Student: Which surface of the target, a DUF4783 domain-containing protein from a Cytophagales bacterium, does this 77-residue minibinder cover?

Target sequence: MRMIKIIASTFVLLNITFQVLAQEEVLKNIKAGFKSGNATVVSNHLSTRVEFALESDKKLLRKEKAALVLQDFFLVNKPKDFQLLHQGASKEGLKFYIGEYISVSGTHRVLIYLRKSLIEKIDISKE

Starting binder: SLSPEQERPFDRELERRARYATRKLIRFRRLAAAAASGGGGLSPEELAEMKERLSREIDDLFNDRFSRKEAAKAANQ

Modelled complex:
């Protein structure tokens, strides 16, 4: 009885620690990718299907096409800086980030939604 | 006809909440910068408390518990 509780508690702690490390890596790569215009670093964390909204034009894209759209956005709007304004969560494990993308063509609001550490939505709109 | 994603009420509500949240976050950042450079009337503790309240408001905006009325009211401020 006591041995089983210790093994179960250790397993739970290991799983929680792993999830926290995975989320920190995703956030780090989102920030780095937007700040440097590196679509690959962000796209490694895309879900198989991504809702991509650019200037209110919303499309459901496969991961590969969403990566190309993001790459084109960075080429057209070369970054100067990216500032994370807020990170939060809603019930049922939705994680979201709100950031400000500062570029040669102006400033954009960036909203990123994650579920299980994979990006399911990217919403980019000029401010 | 239009795509289902373009017409879904949740997606439009999400966009409104995101615009509102971004505006408040940018406004707070400008307020904090002014306080730091001008030696203004807000202490670091007061700024931290304002940021904490703002963070909770934003998290509540993206909580599924918010009614459509409450979200529309917040988006119009």
């Amino acid at each position: 009885m006591r041995m089983i509780k210790i093994i179960a508690s250790t397993f739970v702690l290991l799983n929680i620690t792993f999830q926290v490390l995975a989320q920190e890596e995703v956030l780090k790569n989102i920030k780095a990718g937007f700040k440097s215009g590196n679509a690959t670093v962000v796209s490694n964390h895309l879900s198989t299907r991504v809702e991509f909204a650019l200037e209110s034009d919303k499309k459901l894209l496969r991961k590969e096409k969403a990566a190309l759209v993001l790459q084109d956005f960075f080429l057209v709007n070369k970054p100067k800086d990216f500032q994370l304004l807020h990170q939060g969560a809603s019930k049922e494990g939705l994680k979201f980030y709100i950031g400000e993308y500062i570029s040669v063509s102006g400033t954009h609001r960036v909203l990123i939604y994650l579920r299980k550490s994979l990006i399911e939505k990217i919403d980019i709109s000029k401010e | 006809s239009l795509s289902p994603e373009q017409e879904r009420p949740f997606d439009r509500e999400l966009e409104r909440r995101a615009r509102y949240a971004t505006r408040k976050l940018i406004r707070f950042r400008r307020l904090a910068a002014a306080a730091a450079s001008g030696g203004g009337g807000l202490s670091p503790e007061e700024l931290a408390e304002m940021k904490e309240r703002l963070s909770r408001e934003i998290d509540d905006l993206f909580n599924d518990r918010f009614s459509r009325k409450e979200a529309a009211k917040a988006a119009n401020q």

Tutor: Its two helices lie across the target's strands, where Leu85, Phe96, Ile98 and Leu111 offer hydrophobic surface alongside His86 and the charged Lys58, Glu100 and Arg109. Every structure and outcome here is a computed prediction, with nothing measured in a lab.

Student: I'm thinking about isoleucine 58 to histidine, in the binder's second helix. Worth it?

Tutor: Probably not; binding is predicted to fall sharply. Ile58 rests against the target's His86 and Phe96. With the more polar histidine, the binder cannot be placed reliably, so there are no new contacts to interpret. The starting design remains the current lead.

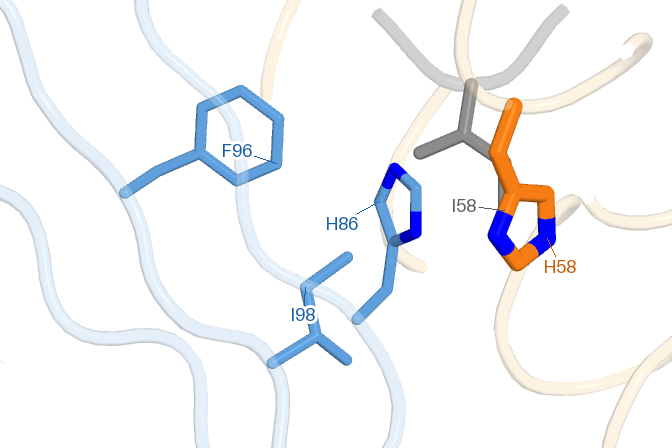
Binder isoleucine 58 (gray) to histidine (orange), with target His86, Phe96 and Ile98 in blue. Only one of the repeated predictions is pictured each time, with dashes for its possible hydrogen bonds; the text follows the consensus of the predictions, so the two can differ.

Student: Does alanine 18 to histidine, in the first helix, make the association less stable?

Tutor: No, it is predicted to become far more stable. Ala18 touches only target Leu111, while histidine also reaches Arg109 and Val110, suggesting that the ring fills unused space. Binder Glu15 also gains a salt bridge to target Arg109. This design becomes the current lead.

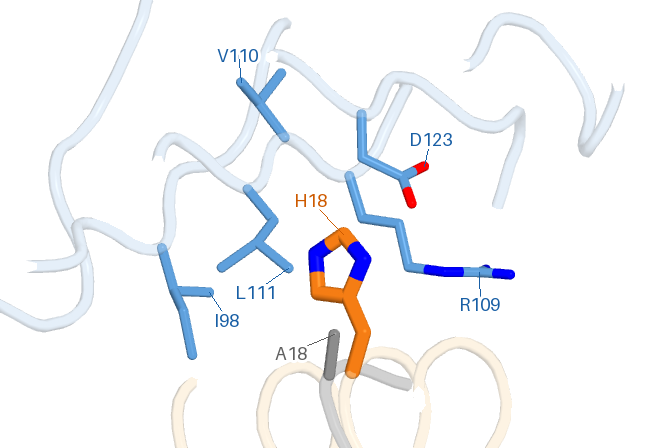
Binder alanine 18 to histidine, with target Arg109, Val110 and Leu111.

Student: Does the glutamate 7 to arginine design lose affinity?

Tutor: Yes, a loss is predicted. Early in the first helix, Glu7 forms a salt bridge with target Lys58, despite lying near target Glu51. Arginine puts a positive charge beside that lysine, probably turning attraction into repulsion. Glu7 stays.

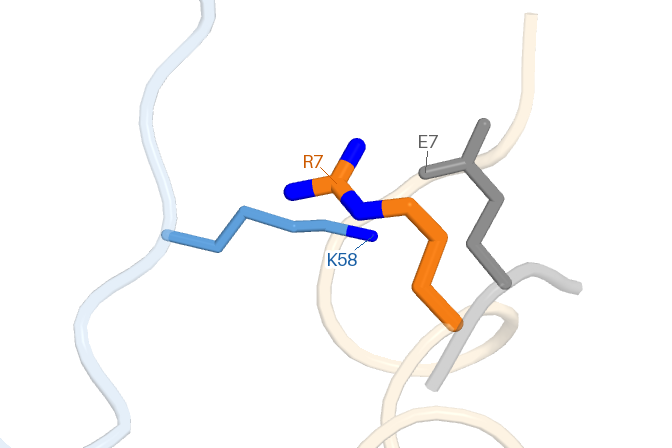
Binder glutamate 7 to arginine, with target Lys58.

Student: Is aspartate 11 to glutamine, one turn along, something I'd regret ordering?

Tutor: Probably; modelled binding gets worse. Glutamine still touches target Lys58 but gives up aspartate's salt bridge to it. New hydrogen bonds to target Lys121 and Asp123 apparently cannot compensate, so Asp11 stays.

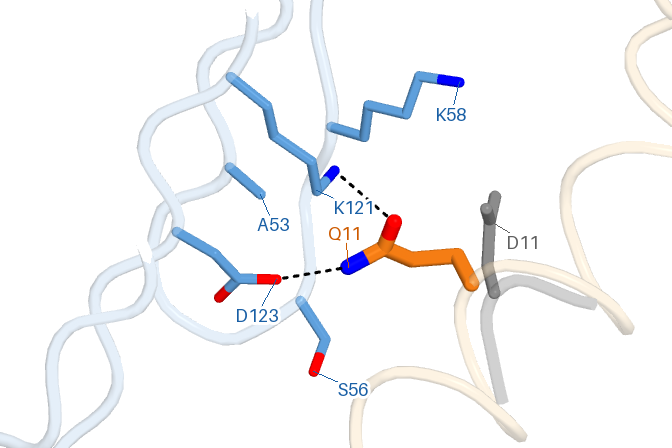
Binder aspartate 11 to glutamine, with target Lys58, Lys121 and Asp123.

Student: Is leucine 25 to methionine likely to strengthen binding?

Tutor: No, it is predicted to weaken it greatly. From the first helix, Leu25 nestles against target Leu85, His86 and Ile98. The more flexible methionine loses Ile98 and keeps the others, which hardly explains so large a drop. The current lead keeps leucine.

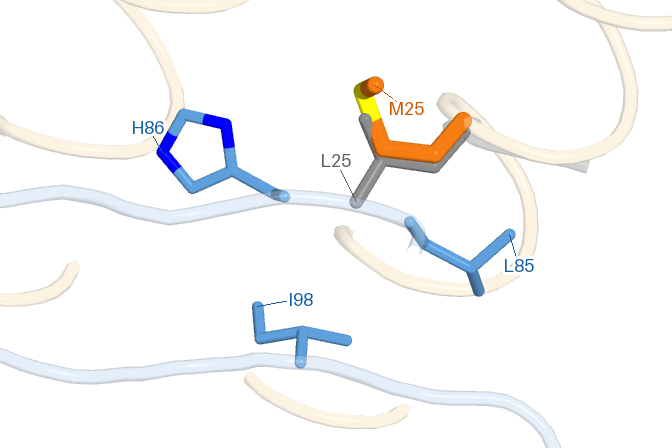
Binder leucine 25 to methionine, with target Leu85, His86 and Ile98.

Student: Next door, is isoleucine 26 to tyrosine worth it?

Tutor: Probably not; a steep fall in binding is expected. Tyrosine retains isoleucine's contacts with target Leu85 and Glu100 and adds a hydrogen bond to target Glu127. The bulky ring may fit poorly, but the contacts don't show why it fares so badly. Ile26 stays.

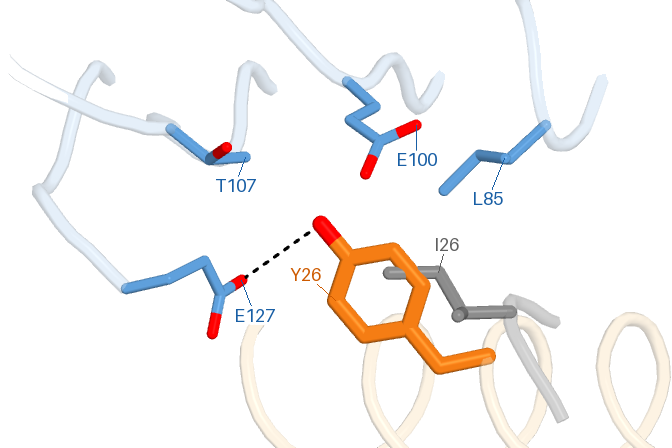
Binder isoleucine 26 to tyrosine, with target Leu85, Glu100 and Glu127.

Student: Does arginine 65 to leucine, in the second helix, destabilize the association?

Tutor: No, the modelled association becomes more stable. Neither side chain makes lasting contact with the target, and binder Ile58 and Phe62 lose touch with target Phe96 and Tyr113, respectively, so the contacts leave the gain unexplained. An effect within the binder is possible. The current lead now carries His18 and Leu65.

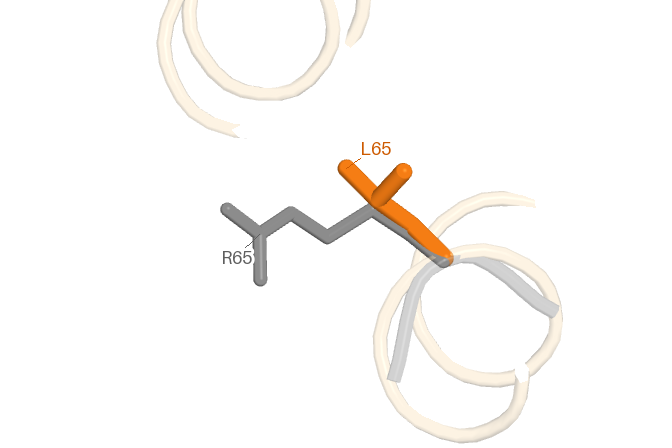
Binder arginine 65 to leucine, with no target residue near enough to draw.

Student: Does the histidine 18 to lysine design lose affinity?

Tutor: Yes, predicted affinity drops. In the current lead, His18 lies against target Arg109, Val110 and Leu111 and hydrogen-bonds to the Val110 backbone. Lysine gains a salt bridge to target Asp123 and a hydrogen bond to Ser125, but leaves Val110 and brings positive charge near Arg109. That seems a poor exchange, and His18 stays.

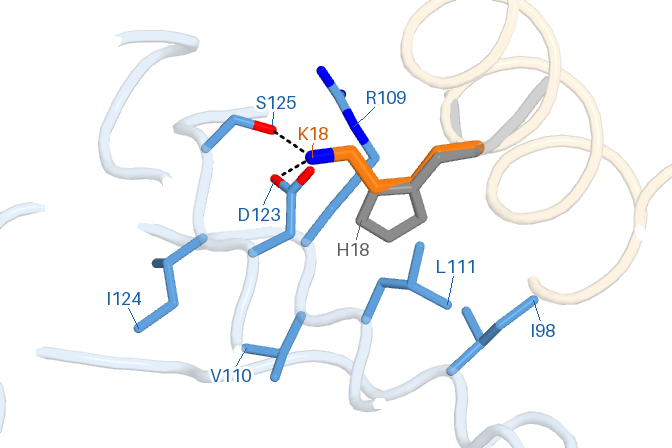
Binder histidine 18 to lysine, with target Arg109, Val110, Asp123 and Ser125.

Student: Would I regret ordering leucine 14 to phenylalanine, in the first helix?

Tutor: Not really; computed binding is about the same. Leucine touches target Leu111, and phenylalanine extends to Tyr113, Lys121 and Asp123 too. However, binder Glu15 loses its salt bridge and His18 its backbone hydrogen bond, perhaps offsetting the extra packing. The mutation is not kept.

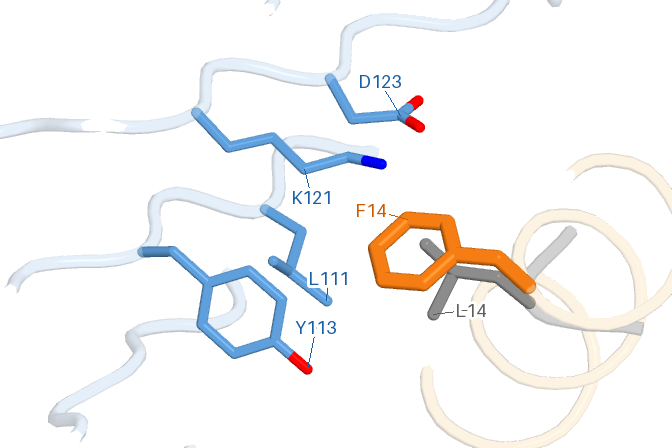
Binder leucine 14 to phenylalanine, with target Leu111, Tyr113, Lys121 and Asp123.

Student: Is leucine 14 to threonine likely to strengthen binding?

Tutor: No, the prediction is neutral. The smaller threonine only grazes target Leu111, Tyr113 and Lys121. Binder Ile58 and Phe66 pick up contact with target Phe96, which may compensate. Leu14 stays.

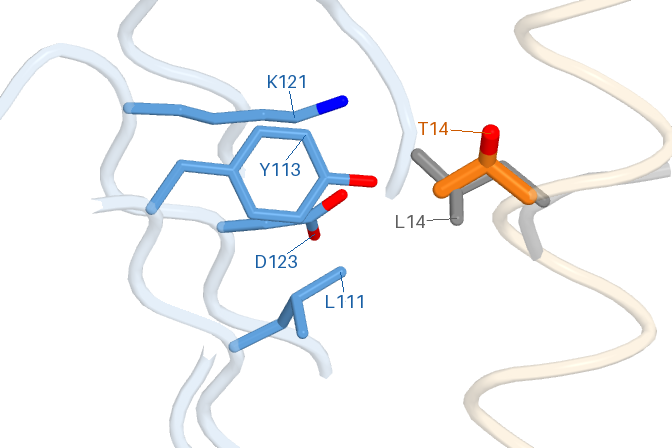
Binder leucine 14 to threonine, with target Leu111, Tyr113 and Lys121.

Student: I'm considering arginine 19 to glutamine, in the same helix. Worth it?

Tutor: Not for binding; no real change is expected. Both side chains lean on target Arg109. Glutamine removes a close pairing of positive charges, so that repulsion presumably costs little. The current lead is unchanged.

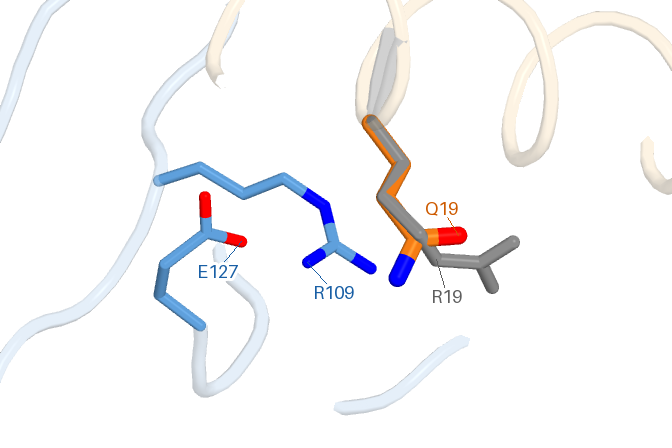
Binder arginine 19 to glutamine, with target Arg109 and Glu127.

Student: Does leucine 14 to valine make the association less stable?

Tutor: No, predicted stability is about the same. Valine merely brushes target Leu111 and nearby residues, while binder Ile58 and Phe66 again meet target Phe96. Close packing from position 14 seems dispensable, though the current lead keeps leucine.

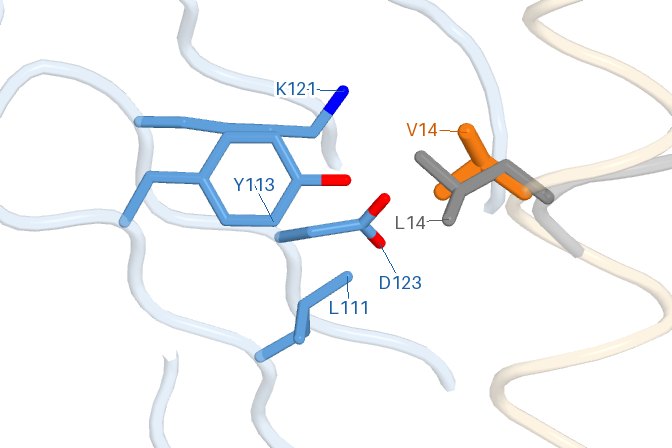
Binder leucine 14 to valine, with target Leu111, Tyr113, Lys121 and Asp123.

Student: Does lysine 51 to arginine, in the second helix, cost affinity?

Tutor: No, affinity is predicted to hold. Arginine preserves lysine's charge and its hydrogen bond to the backbone of target Leu85. An added bond to target His86 apparently contributes little, and Lys51 stays.

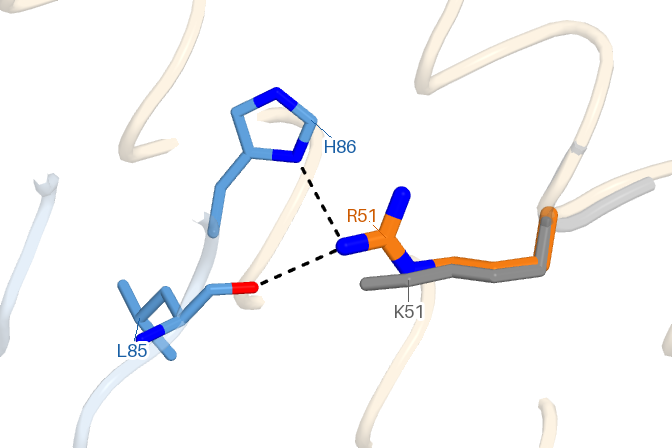
Binder lysine 51 to arginine, with target Leu85 and His86.

Student: Is serine 55 to valine, a turn further on, an order I'd regret?

Tutor: Not really; expected binding is essentially unchanged. Serine scarcely reaches target His86, whereas the more hydrophobic valine sits against it, perhaps over too small an area to matter. Ser55 stays.

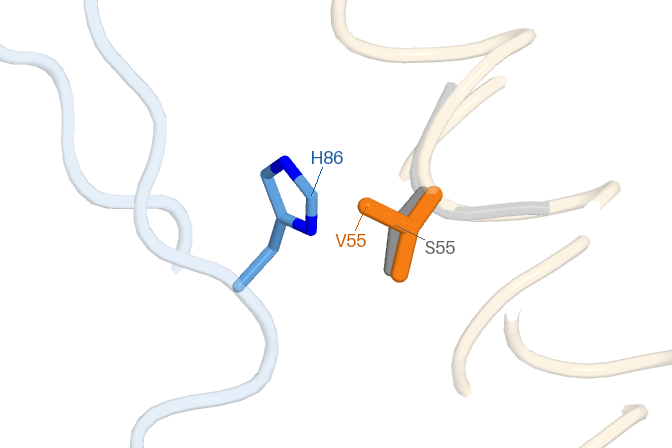
Binder serine 55 to valine, with target His86.

Student: Is leucine 25 to glutamine likely to strengthen binding?

Tutor: No, it is predicted to be roughly neutral. Glutamine gives up target His86 and Ile98 but stays against Leu85 and hydrogen-bonds to its backbone. Binder His18 now reaches target Ile98, and binder Arg29 trades its salt bridge with target Glu100 for a bond to the target's Leu84 backbone. These gains may balance the losses; methionine's side chain cannot donate such a bond, although that mutation belongs to an earlier lead. Leu25 stays.

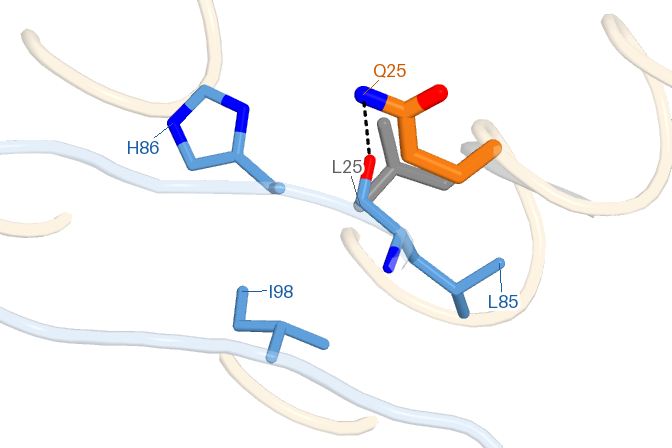
Binder leucine 25 to glutamine, with target Leu85, His86 and Ile98.

Student: What about glutamate 15 to glutamine, in the first helix? Worth it?

Tutor: Not for binding; little change is predicted. Glu15 forms a salt bridge with target Arg109 but sits near the negative Asp123. Neutral glutamine hydrogen-bonds to both, and to target Ser56, plausibly an even trade. Glu15 stays.

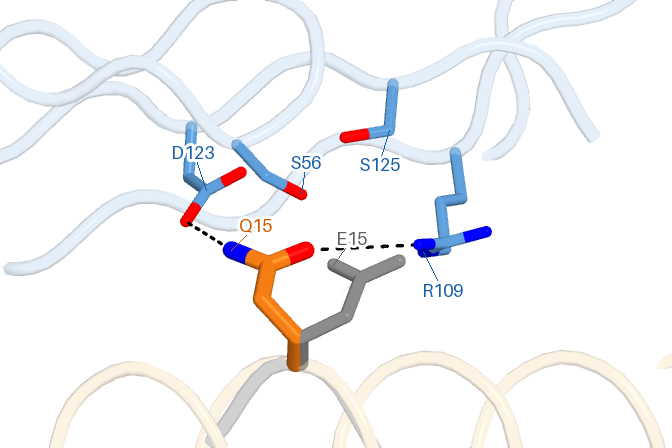
Binder glutamate 15 to glutamine, with target Ser56, Arg109 and Asp123.

Student: Which design is best overall?

Tutor: The one combining alanine 18 to histidine with arginine 65 to leucine. It is predicted to bind far better than the start, and its interface is modelled with confidence.

Final binder: SLSPEQERPFDRELERRHRYATRKLIRFRRLAAAAASGGGGLSPEELAEMKERLSREIDDLFNDLFSRKEAAKAANQ

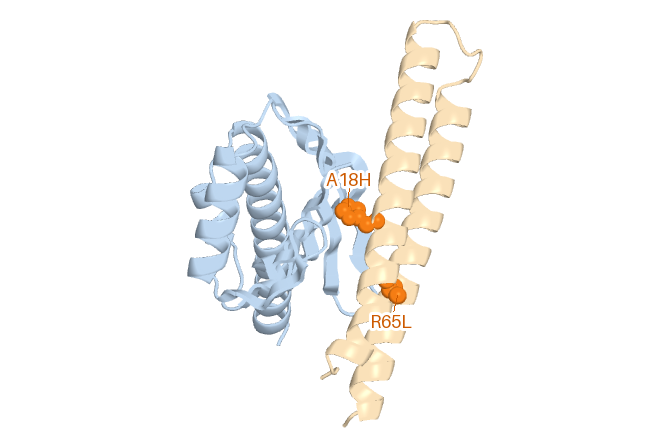
The final complex, with the target pale blue, the binder pale orange and the changed side chains, His18 and Leu65, as orange spheres.

Student: So what does this target want from a binder?

Tutor: The predictions favor histidine at binder position 18, fitted against target Arg109, Val110 and Leu111. They favor keeping Leu25, Ile26 and Ile58 around target Leu85 and His86, and acidic residues at binder positions 7 and 11 facing target Lys58. Leucine is preferred to arginine at 65, for unclear reasons. Binder Phe62 covers target Phe96, Ile98 and Leu111, while binder Arg29 and Asp59 pair with target Glu100 and His86, though no mutation tests these three.

Binder positions 14, 15, 19, 51 and 55 tolerate the mutations discussed, as does 25 with glutamine. The predictions argue against histidine at 58, methionine at 25, tyrosine at 26, lysine at 18, and giving up either salt bridge to target Lys58, even in return for new hydrogen bonds.